Designing an antibody Fv against a bacterial Sel1 repeat family protein

The site on this Sel1 repeat family protein poses a mixed chemical problem. Its helices and a connecting loop present acidic and basic side chains, aromatic rings and exposed backbone close together, so a binder must cover greasy patches without leaving polar groups stranded.

Target sequence: MSDHNEALKSALELERSGDWDAAHKIVQGIESPESYGIHAYLHRKEGDEANAQYWYRRAGNAMPTCSLETEWSELRARLASES

Starting Fv, heavy chain (HC) and light chain (LC): VH: QVQLVQSGAEVKKPGASVKVSCKASGYSIDDYWVSWVRQAPGQGLEWMGVILSDVLTKYAQKLQGRVTMTTDTSTSTAYMELRSLRSDDTAVYYCARVYNLLLIVWGQGTTVTVSS VL: DIQMTQSPSSLSASVGDRVTITCRASEDIGYGLSWYQQKPGKAPKLLIYAADYLYTGVPSRFSGSGSGTDFTLTISSLQPEDFATYYCQQLYSGRTFGQGTKLEIK

Predicted complex (target, then binder):
């Protein structure tokens, strides 16, 4: 779990800097609820609601009603607390 | 079309090492994680580890310290090396491309036999 | 470590039978379960993902169900080509295969 932490932080930073494809590549192979949450966020951001719902379900999360910016911050905060 | 072609069968003695190659065609090895899975004769599937080039490599805990997974982007090839071989490492070794966590595209398998 | 236990370990059945195979996880894995079919000398083939999604090209006689810790693969009317070994795999946290269920012709 924690050994994926730096890769997932990188995925979030890549997405924020505009490299959605690089972020998506990282989350396709990490088997953790945190990865699934980020994967869901990426699809929500691109407007692919069906894929987003799929990955929220895999993460064990409800689809959020908050802004994408708020969701990003919450995802990032979860990774910081898992040291 | 996407394919993974693995190196040929190997026969090794205990204590030796083996390096299995997995060449990707139809895509770049850097674009997807590669998972390695092995299967001892008459046994089930055993996950060995996973790699995304220059990002992360993770190994099954049982194999930590004996396995190294690498990629070579210029040849679009993934490698799995298992050291300090024992007779219970006799198995068919598979590589598989990871797509949305799923193992859909598999190599044909490489038989490694460890015998004295 | 999430352990996956399949039942039964082997099963004999006739063409046309309805077959069920179960898989139990040692902890809640949500919907993070896949089913694979493997024939001798071949790499495994994906059948079902996310507990109940049928992979493209897989016959509709295959179905999956369950969530949490208990999962079922069902073949509604067994065909000659379905005699194989079936594996579940959890993908909620890490990867773990079940030990397999060998389905044999009666």
């Amino acid at each position: 779990m924690s050994d994926h932490n730096e890769a997932l932080k990188s995925a979030l930073e890549l997405e924020r800097s505009g490299d959605w494809d690089a972020a998506h590549k990282i989350v396709q192979g990490i088997e953790s609820p945190e990865s699934y949450g980020i994967h869901a966020y990426l699809h929500r951001k691109e407007g692919d609601e069906a894929n987003a719902q799929y990955w929220y379900r895999r993460a064990g999360n409800a689809m959020p009603t908050c802004s994408l910016e708020t969701e990003w911050s919450e995802l990032r905060a979860r990774l910081a607390s898992e040291s | 079309q996407v394919q993974l072609v693995q190196s040929g069968a190997e026969v090794k003695k205990p204590g030796a090492s083996v390096k299995v190659s997995c060449k990707a065609s139809g895509y770049s090895i850097d674009d997807y994680w590669v998972s390695w899975v092995r299967q001892a004769p008459g046994q089930g599937l055993e996950w060995m580890g996973v790699i995304l080039s220059d990002v992360l490599t993770k190994y099954a805990q049982k194999l930590q310290g004996r396995v190294t997974m690498t990629t070579d982007t210029s040849t679009s090839t993934a490698y799995m090396e298992l050291r300090s071989l024992r007779s219970d490492d006799t198995a068919v070794y598979y590589c598989a491309r990871v797509y949305n966590l799923l193992l859909i595209v598999w190599g044909q398998g490489t038989t490694v036999t460890v015998s004295s | 470590d999430i352990q996956m236990t399949q039942s039964p370990s082997s099963l004999s059945a006739s063409v046309g039978d309805r077959v069920t195979i179960t898989c139990r996880a040692s902890e809640d894995i949500g919907y993070g379960l896949s089913w694979y079919q493997q024939k001798p000398g071949k790499a495994p083939k994906l059948l079902i993902y996310a507990a109940d999604y049928l992979y493209t090209g897989v016959p509709s006689r295959f179905s999956g169900s369950g969530s949490g810790t208990d999962f079922t693969l069902t073949i509604s009317s067994l065909q000659p080509e379905d005699f194989a070994t079936y594996y579940c795999q959890q993908l909620y946290s890490g990867r773990t295969f079940g030990q397999g269920t060998k389905l044999e012709i009666k």

Numbering runs sequentially along each chain, and residues without an HC or LC label belong to the target. All structures and outcomes here are computed, and none comes from a laboratory measurement. Each variant is built on the best design so far and compared with it.

We begin with proline in place of HC Asp30 and serine in place of LC Tyr53, which gives a predicted loss. The aspartate's backbone hydrogen-bonds to Lys25 and the tyrosine rests against Tyr54, while neither replacement keeps a steady contact. Serine has no ring to offer and proline restricts the backbone, so either could be responsible.

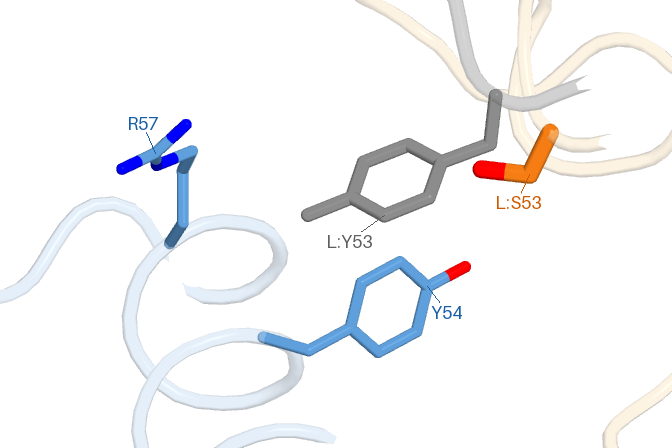
Serine in place of LC Tyr53 near Tyr54 and Arg57, with the old side chain gray, the new one orange and target residues blue. Each close-up shows one of several predicted models, with close polar atoms joined by dashes; the discussion ignores those that don't recur across predictions.

Valine in place of HC Asp31, with isoleucine in place of HC Val98, is disfavored by the calculation. Before and after, the first position only grazes Lys25 and the second Gln28 and Gly29. The backbone hydrogen bond from HC Asn100 to Gln28 disappears, and the added hydrocarbon seems to buy nothing.

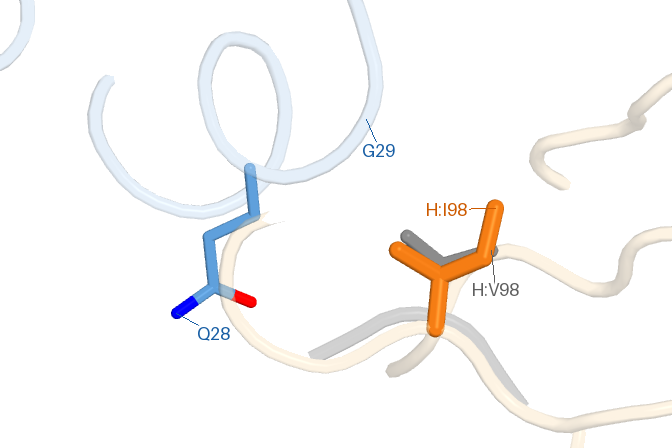
Isoleucine in place of HC Val98, beside Gln28 and Gly29.

Aspartate in place of HC Asn100 and tyrosine in place of LC Arg95 bring a large predicted loss. The asparagine bonds to Gln28 and lies against Trp55, and the arginine forms a salt bridge with Glu31. The variant cannot be placed reliably, but removing the partner of Glu31 while adding negative charge is a plausible cause.

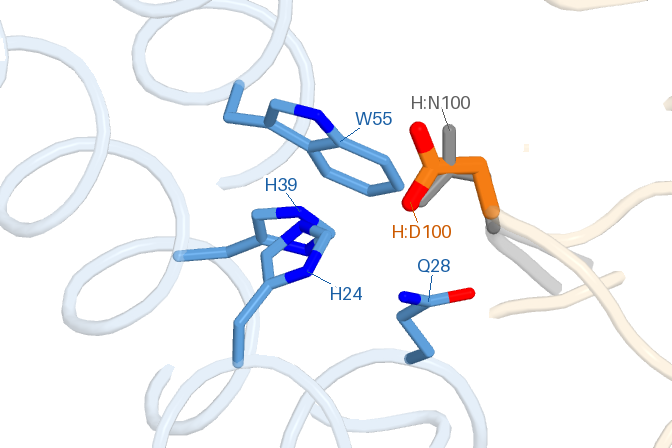
Aspartate in place of HC Asn100, laid onto the earlier pose with His24, Gln28, His39 and Trp55.

The next variant has arginine in place of HC Lys58 and asparagine in place of LC Gly30, and the calculation favors it. The lysine hardly reaches Asp3 and His4, whereas arginine, with its broad charged tip, lies against Asp3 and forms a salt bridge. Asparagine adds a hydrogen bond to the backbone of Arg57, where glycine had no steady contact. Either may help, and both swaps are carried forward.

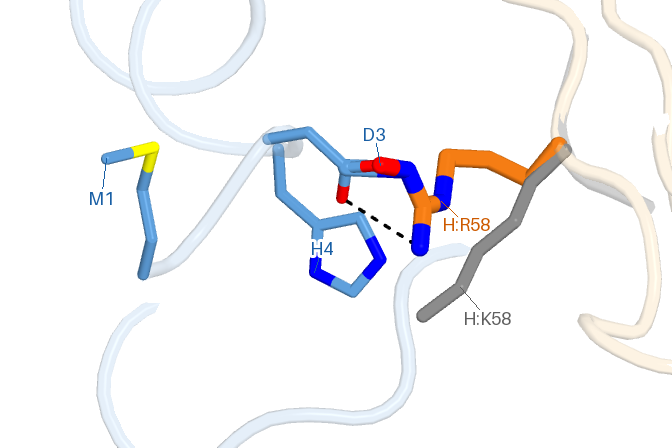
Arginine in place of HC Lys58, with Met1, Asp3 and His4.

With alanine in place of HC Leu52 and tryptophan in place of LC Tyr31, the predicted loss is large. The leucine covers Lys25 and Ile26, and the tyrosine leans on Arg57. No dependable pose emerges, though alanine is probably too short to cover the same nonpolar surface.

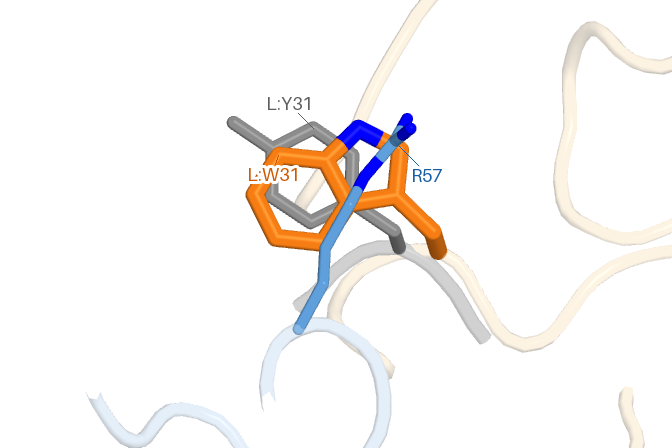
Tryptophan in place of LC Tyr31, beside Arg57.

Aspartate in place of HC Asn100 returns, now with lysine in place of LC Tyr53, and the pair is disfavored. Aspartate still bonds to Gln28 and touches Trp55. Lysine keeps contact with Tyr54 but brings positive charge near Arg57, a likely repulsion, and some HC packing on Ile26 and His4 is lost. The milder outcome suggests that removing LC Arg95 contributed to the earlier large loss.

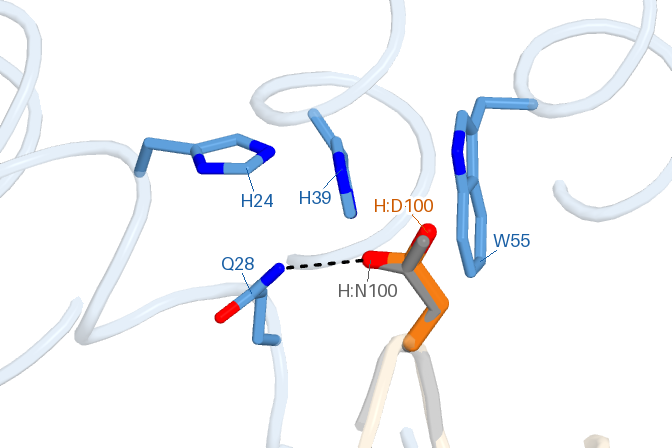
Aspartate in place of HC Asn100, with His24, Gln28, His39 and Trp55.

Histidine in place of LC Asn30 and phenylalanine in place of LC Gly32 are strongly disfavored. The asparagine bonds to the Arg57 backbone, and the glycine just brushes Arg58. The model finds no trustworthy arrangement, perhaps because a ring cannot fit where glycine sits.

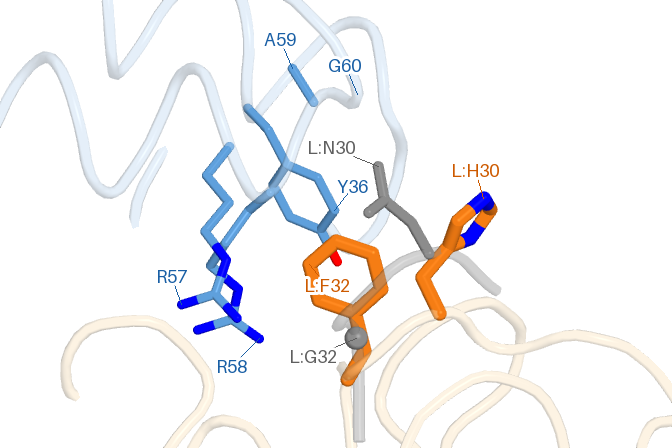
Phenylalanine in place of LC Gly32 and histidine in place of LC Asn30, with Tyr36 and Arg57 through Gly60.

Arginine in place of HC Tyr99, together with lysine in place of LC Leu91, produces a large predicted loss. The tyrosine is only marginally in touch with Gln28, while the leucine's backbone bonds to Tyr36 and Arg58. The new pose is uncertain, but lysine would presumably put like charge beside Arg58.

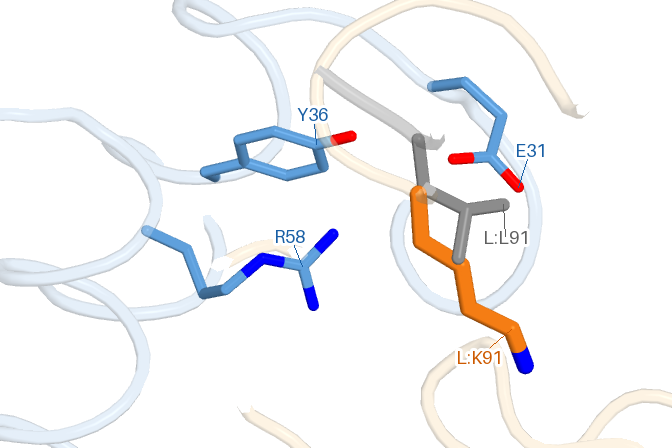
Lysine in place of LC Leu91, with Glu31, Tyr36 and Arg58.

Proline in place of HC Asp31 and tyrosine in place of HC Arg58 are heavily disfavored. In the best design so far, these residues form salt bridges with Lys25 and Asp3, respectively. Neutral replacements can keep neither, which may explain why the variant has no convincing pose.

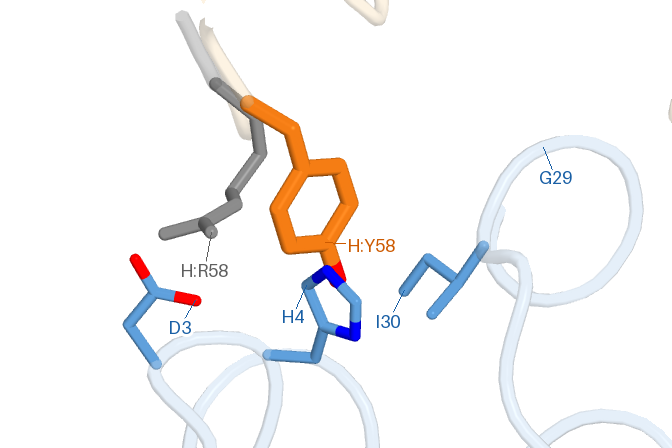
Tyrosine in place of HC Arg58, laid onto the earlier pose with Asp3, His4, Gly29 and Ile30.

Lysine in place of HC Tyr99 and tyrosine in place of LC Ser93 yield a predicted gain. The lysine, like its predecessor, scarcely meets Gln28. Serine only skimmed Glu31, but the longer tyrosine lies against Met1 and Ser32 and hydrogen-bonds to the Met1 backbone. LC Tyr92 also regains a backbone bond to Tyr36. The contacts point to the new ring as the likelier contributor, and both swaps are kept.

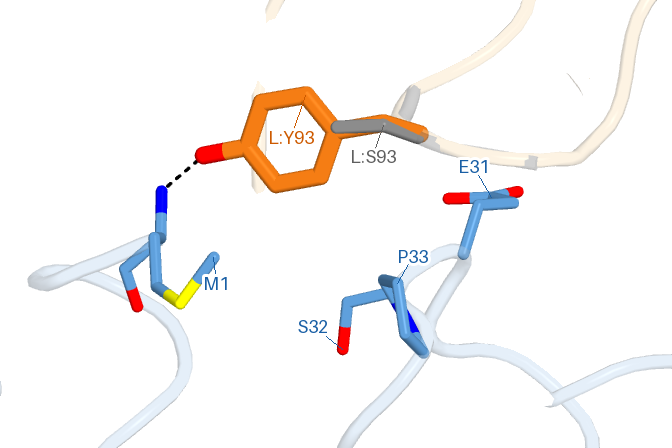
Tyrosine in place of LC Ser93, with Met1, Glu31, Ser32 and Pro33.

Tryptophan in place of LC Tyr31, with serine back in place of LC Tyr93, is a predicted loss. Tryptophan rests on Arg57 as tyrosine did, while serine gives up Met1 and Ser32. This supports a role for LC Tyr93. Since tryptophan can be accommodated here, it also casts suspicion on the earlier shortening of HC Leu52.

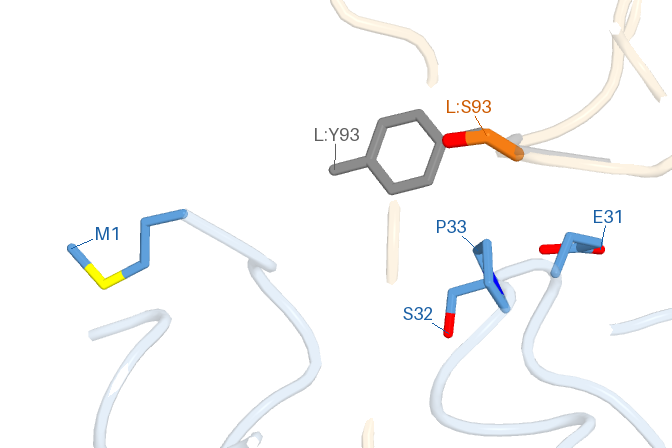
Serine in place of LC Tyr93, with Met1, Glu31, Ser32 and Pro33.

The calculation strongly disfavors isoleucine in place of HC Arg58 combined with valine in place of LC Ala50. By now the arginine lies against Asp3 and His4, hydrogen-bonds to His4 and pairs with Glu31. Isoleucine retains only packing on His4. Valine keeps Tyr54 and adds contact with Arg58, which apparently cannot replace the lost polar interactions.

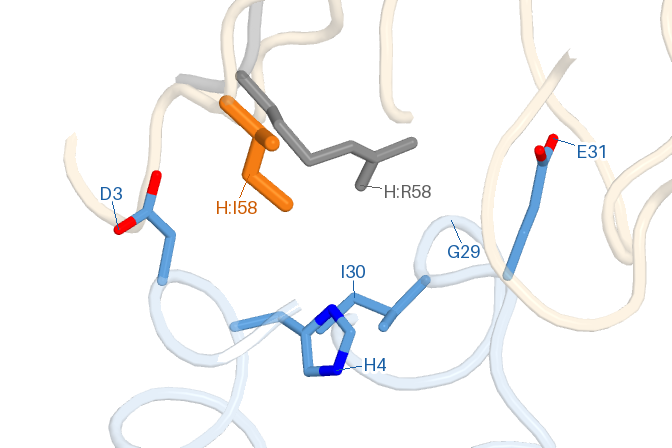
Isoleucine in place of HC Arg58, with Asp3, His4, Gly29, Ile30 and Glu31.

Tyrosine in place of HC Leu56 and glutamate in place of LC Ala50 give a large predicted loss. Locally, both look attractive: tyrosine settles on Ala7 and Ile26 where leucine made little contact, and glutamate keeps Tyr54 while pairing with Arg57. However, LC Tyr53 leaves Tyr54 and HC Arg58 no longer lies against Asp3. The new salt bridge may come at the cost of the surrounding fit.

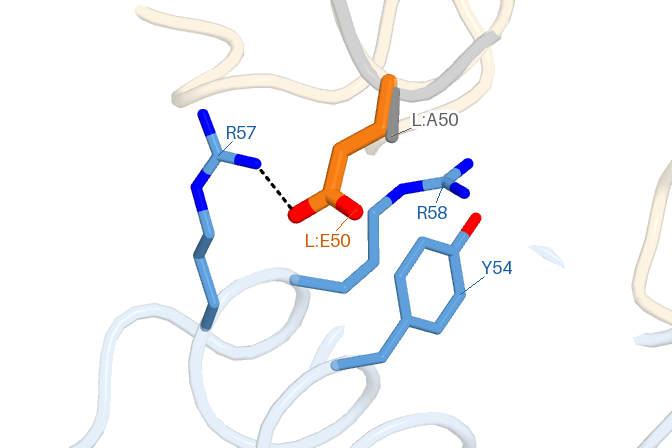
Glutamate in place of LC Ala50, with Tyr54, Arg57 and Arg58.

Histidine in place of LC Tyr53, with serine in place of LC Gly94, is also strongly disfavored. Histidine preserves contact with Tyr54, but serine loses the glycine's backbone-to-backbone hydrogen bond with Glu31. HC Arg58 also loses its bond to His4 and its packing on Asp3. Glycine may allow a loop shape that serine adopts less readily.

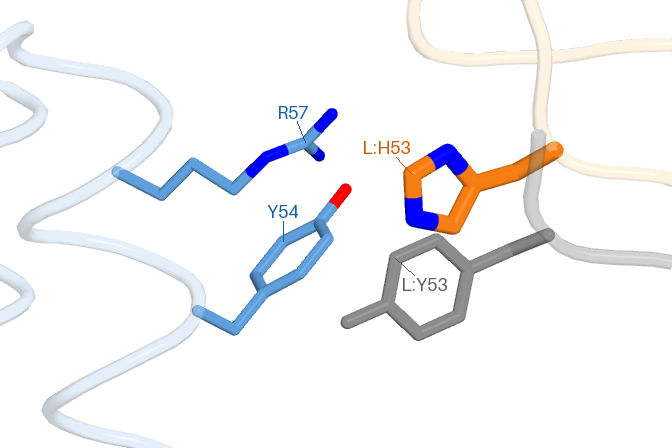
Histidine in place of LC Tyr53, with Tyr54 and Arg57.

Tyrosine in place of HC Leu56 appears again, with aspartate in place of LC Leu91, and the result is a predicted gain. The tyrosine covers Ala7 and Ile26 and now hydrogen-bonds to Ser10. Aspartate keeps the backbone bond to Tyr36, touches Glu31 and forms a salt bridge with Arg58, which leucine cannot do. Both swaps are carried forward. Because the same tyrosine appears in a gain and a loss, the glutamate at LC position 50 looks the likelier cause of that loss.

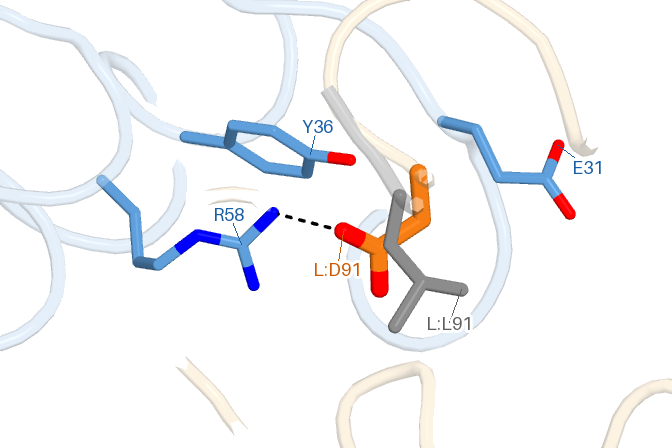
Aspartate in place of LC Leu91, with Glu31, Tyr36 and Arg58.

Arginine in place of LC Gly32 and glutamate in place of LC Asp91 lead to a large predicted loss. No credible pose remains. Glutamate preserves the charge that pairs with Arg58 but lengthens the side chain, while arginine adds bulk and like charge beside that same residue. Both variants that enlarge LC Gly32 fare badly, although neither isolates it.

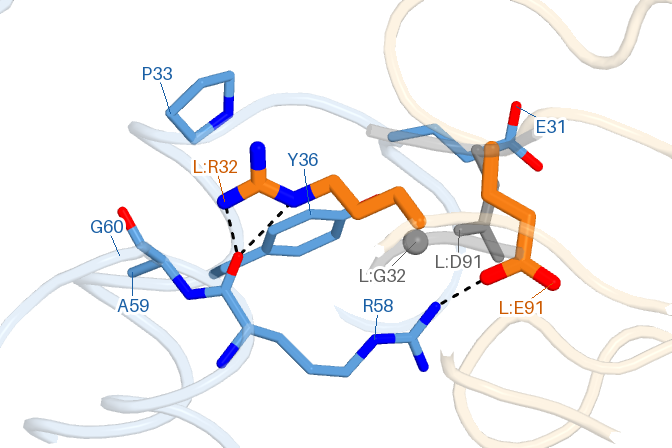
Glutamate in place of LC Asp91 and arginine in place of LC Gly32, with Glu31, Pro33, Tyr36 and Arg58 through Gly60.

Valine in place of HC Tyr32 and tyrosine in place of HC Leu101 are disfavored. Valine loses a faint contact with Gln28. The new tyrosine keeps the leucine's contacts with Gln28, Gly29, Glu31, Tyr36 and Trp55, and adds hydrogen bonds to Ser35, His39 and the Val27 backbone. Yet HC Trp33 loses its bond to Ile26, and HC Tyr56 slips off that residue. The larger side chain may gain its contacts by displacing its neighbors.

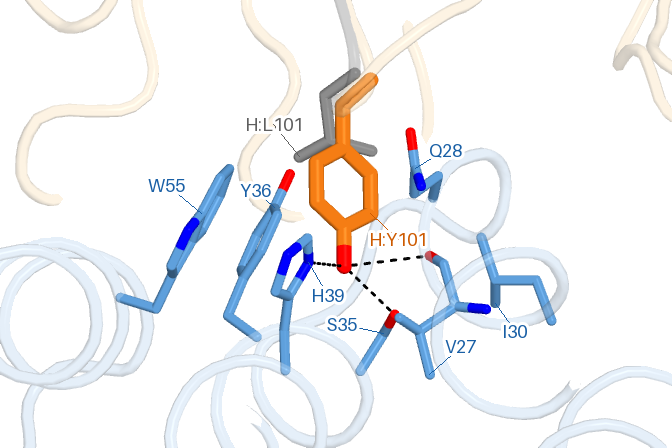
Tyrosine in place of HC Leu101, with Val27, Gln28, Ile30, Ser35, Tyr36, His39 and Trp55.

Isoleucine in place of HC Arg58, this time with phenylalanine in place of HC Leu101, is a large predicted loss. Isoleucine touches His4 and Ile30 but supplies neither the hydrogen bond nor the salt bridge. Phenylalanine keeps Gln28 and Trp55 while losing Gly29, Glu31 and Tyr36, and HC Asn100 stops packing on Gln28 and Trp55. Both swaps plausibly weaken the modelled fit.

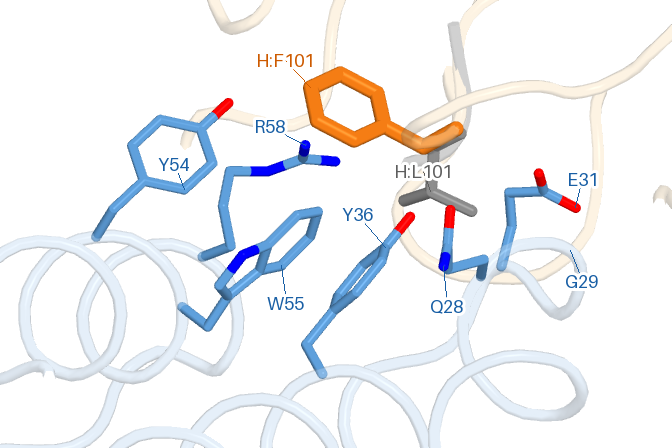
Phenylalanine in place of HC Leu101, with Gln28, Gly29, Glu31, Tyr36, Tyr54, Trp55 and Arg58.

The best design overall carries HC Tyr56, Arg58 and Lys99 with LC Asn30, Asp91 and Tyr93. It shows a large predicted gain over the start, and its interface is modelled with confidence.

Final sequences: VH: QVQLVQSGAEVKKPGASVKVSCKASGYSIDDYWVSWVRQAPGQGLEWMGVILSDVYTRYAQKLQGRVTMTTDTSTSTAYMELRSLRSDDTAVYYCARVKNLLLIVWGQGTTVTVSS VL: DIQMTQSPSSLSASVGDRVTITCRASEDINYGLSWYQQKPGKAPKLLIYAADYLYTGVPSRFSGSGSGTDFTLTISSLQPEDFATYYCQQDYYGRTFGQGTKLEIK

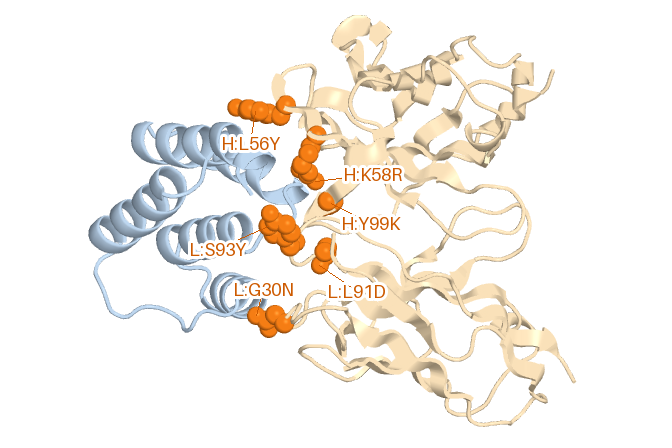
The whole final complex, with the target pale blue, the binder pale orange and side chains that differ from the start as orange spheres.

The predictions favor a binder that combines backbone hydrogen bonds with snug packing. HC Trp33 and Leu52 cover the Lys25 and Ile26 region, with HC Tyr56 extending to Ala7 and Ser10. HC Asn100 and Leu101 hold Gln28 and Trp55, and LC Gly94 meets the Glu31 backbone. LC Tyr49, Ala50 and Tyr53 surround Tyr54, LC Tyr31 rests on Arg57, and LC Tyr92 covers Pro33. LC Asn30 and Tyr93 arrive with gains, but their contacts are not among the steady ones in the final model.

The calculation also favors well-placed opposite charges: HC Arg58 and LC Arg95 facing Glu31, LC Asp91 facing Arg58, and LC Asp52 facing Arg57. With the caution that swaps come in pairs, it argues against neutralizing those binder arginines, bringing positive charge near the target's arginines, shortening HC Leu52, enlarging LC Gly32, Ala50 or Gly94, and putting a ring at HC Leu101. New contacts appear most useful when the central fit survives them.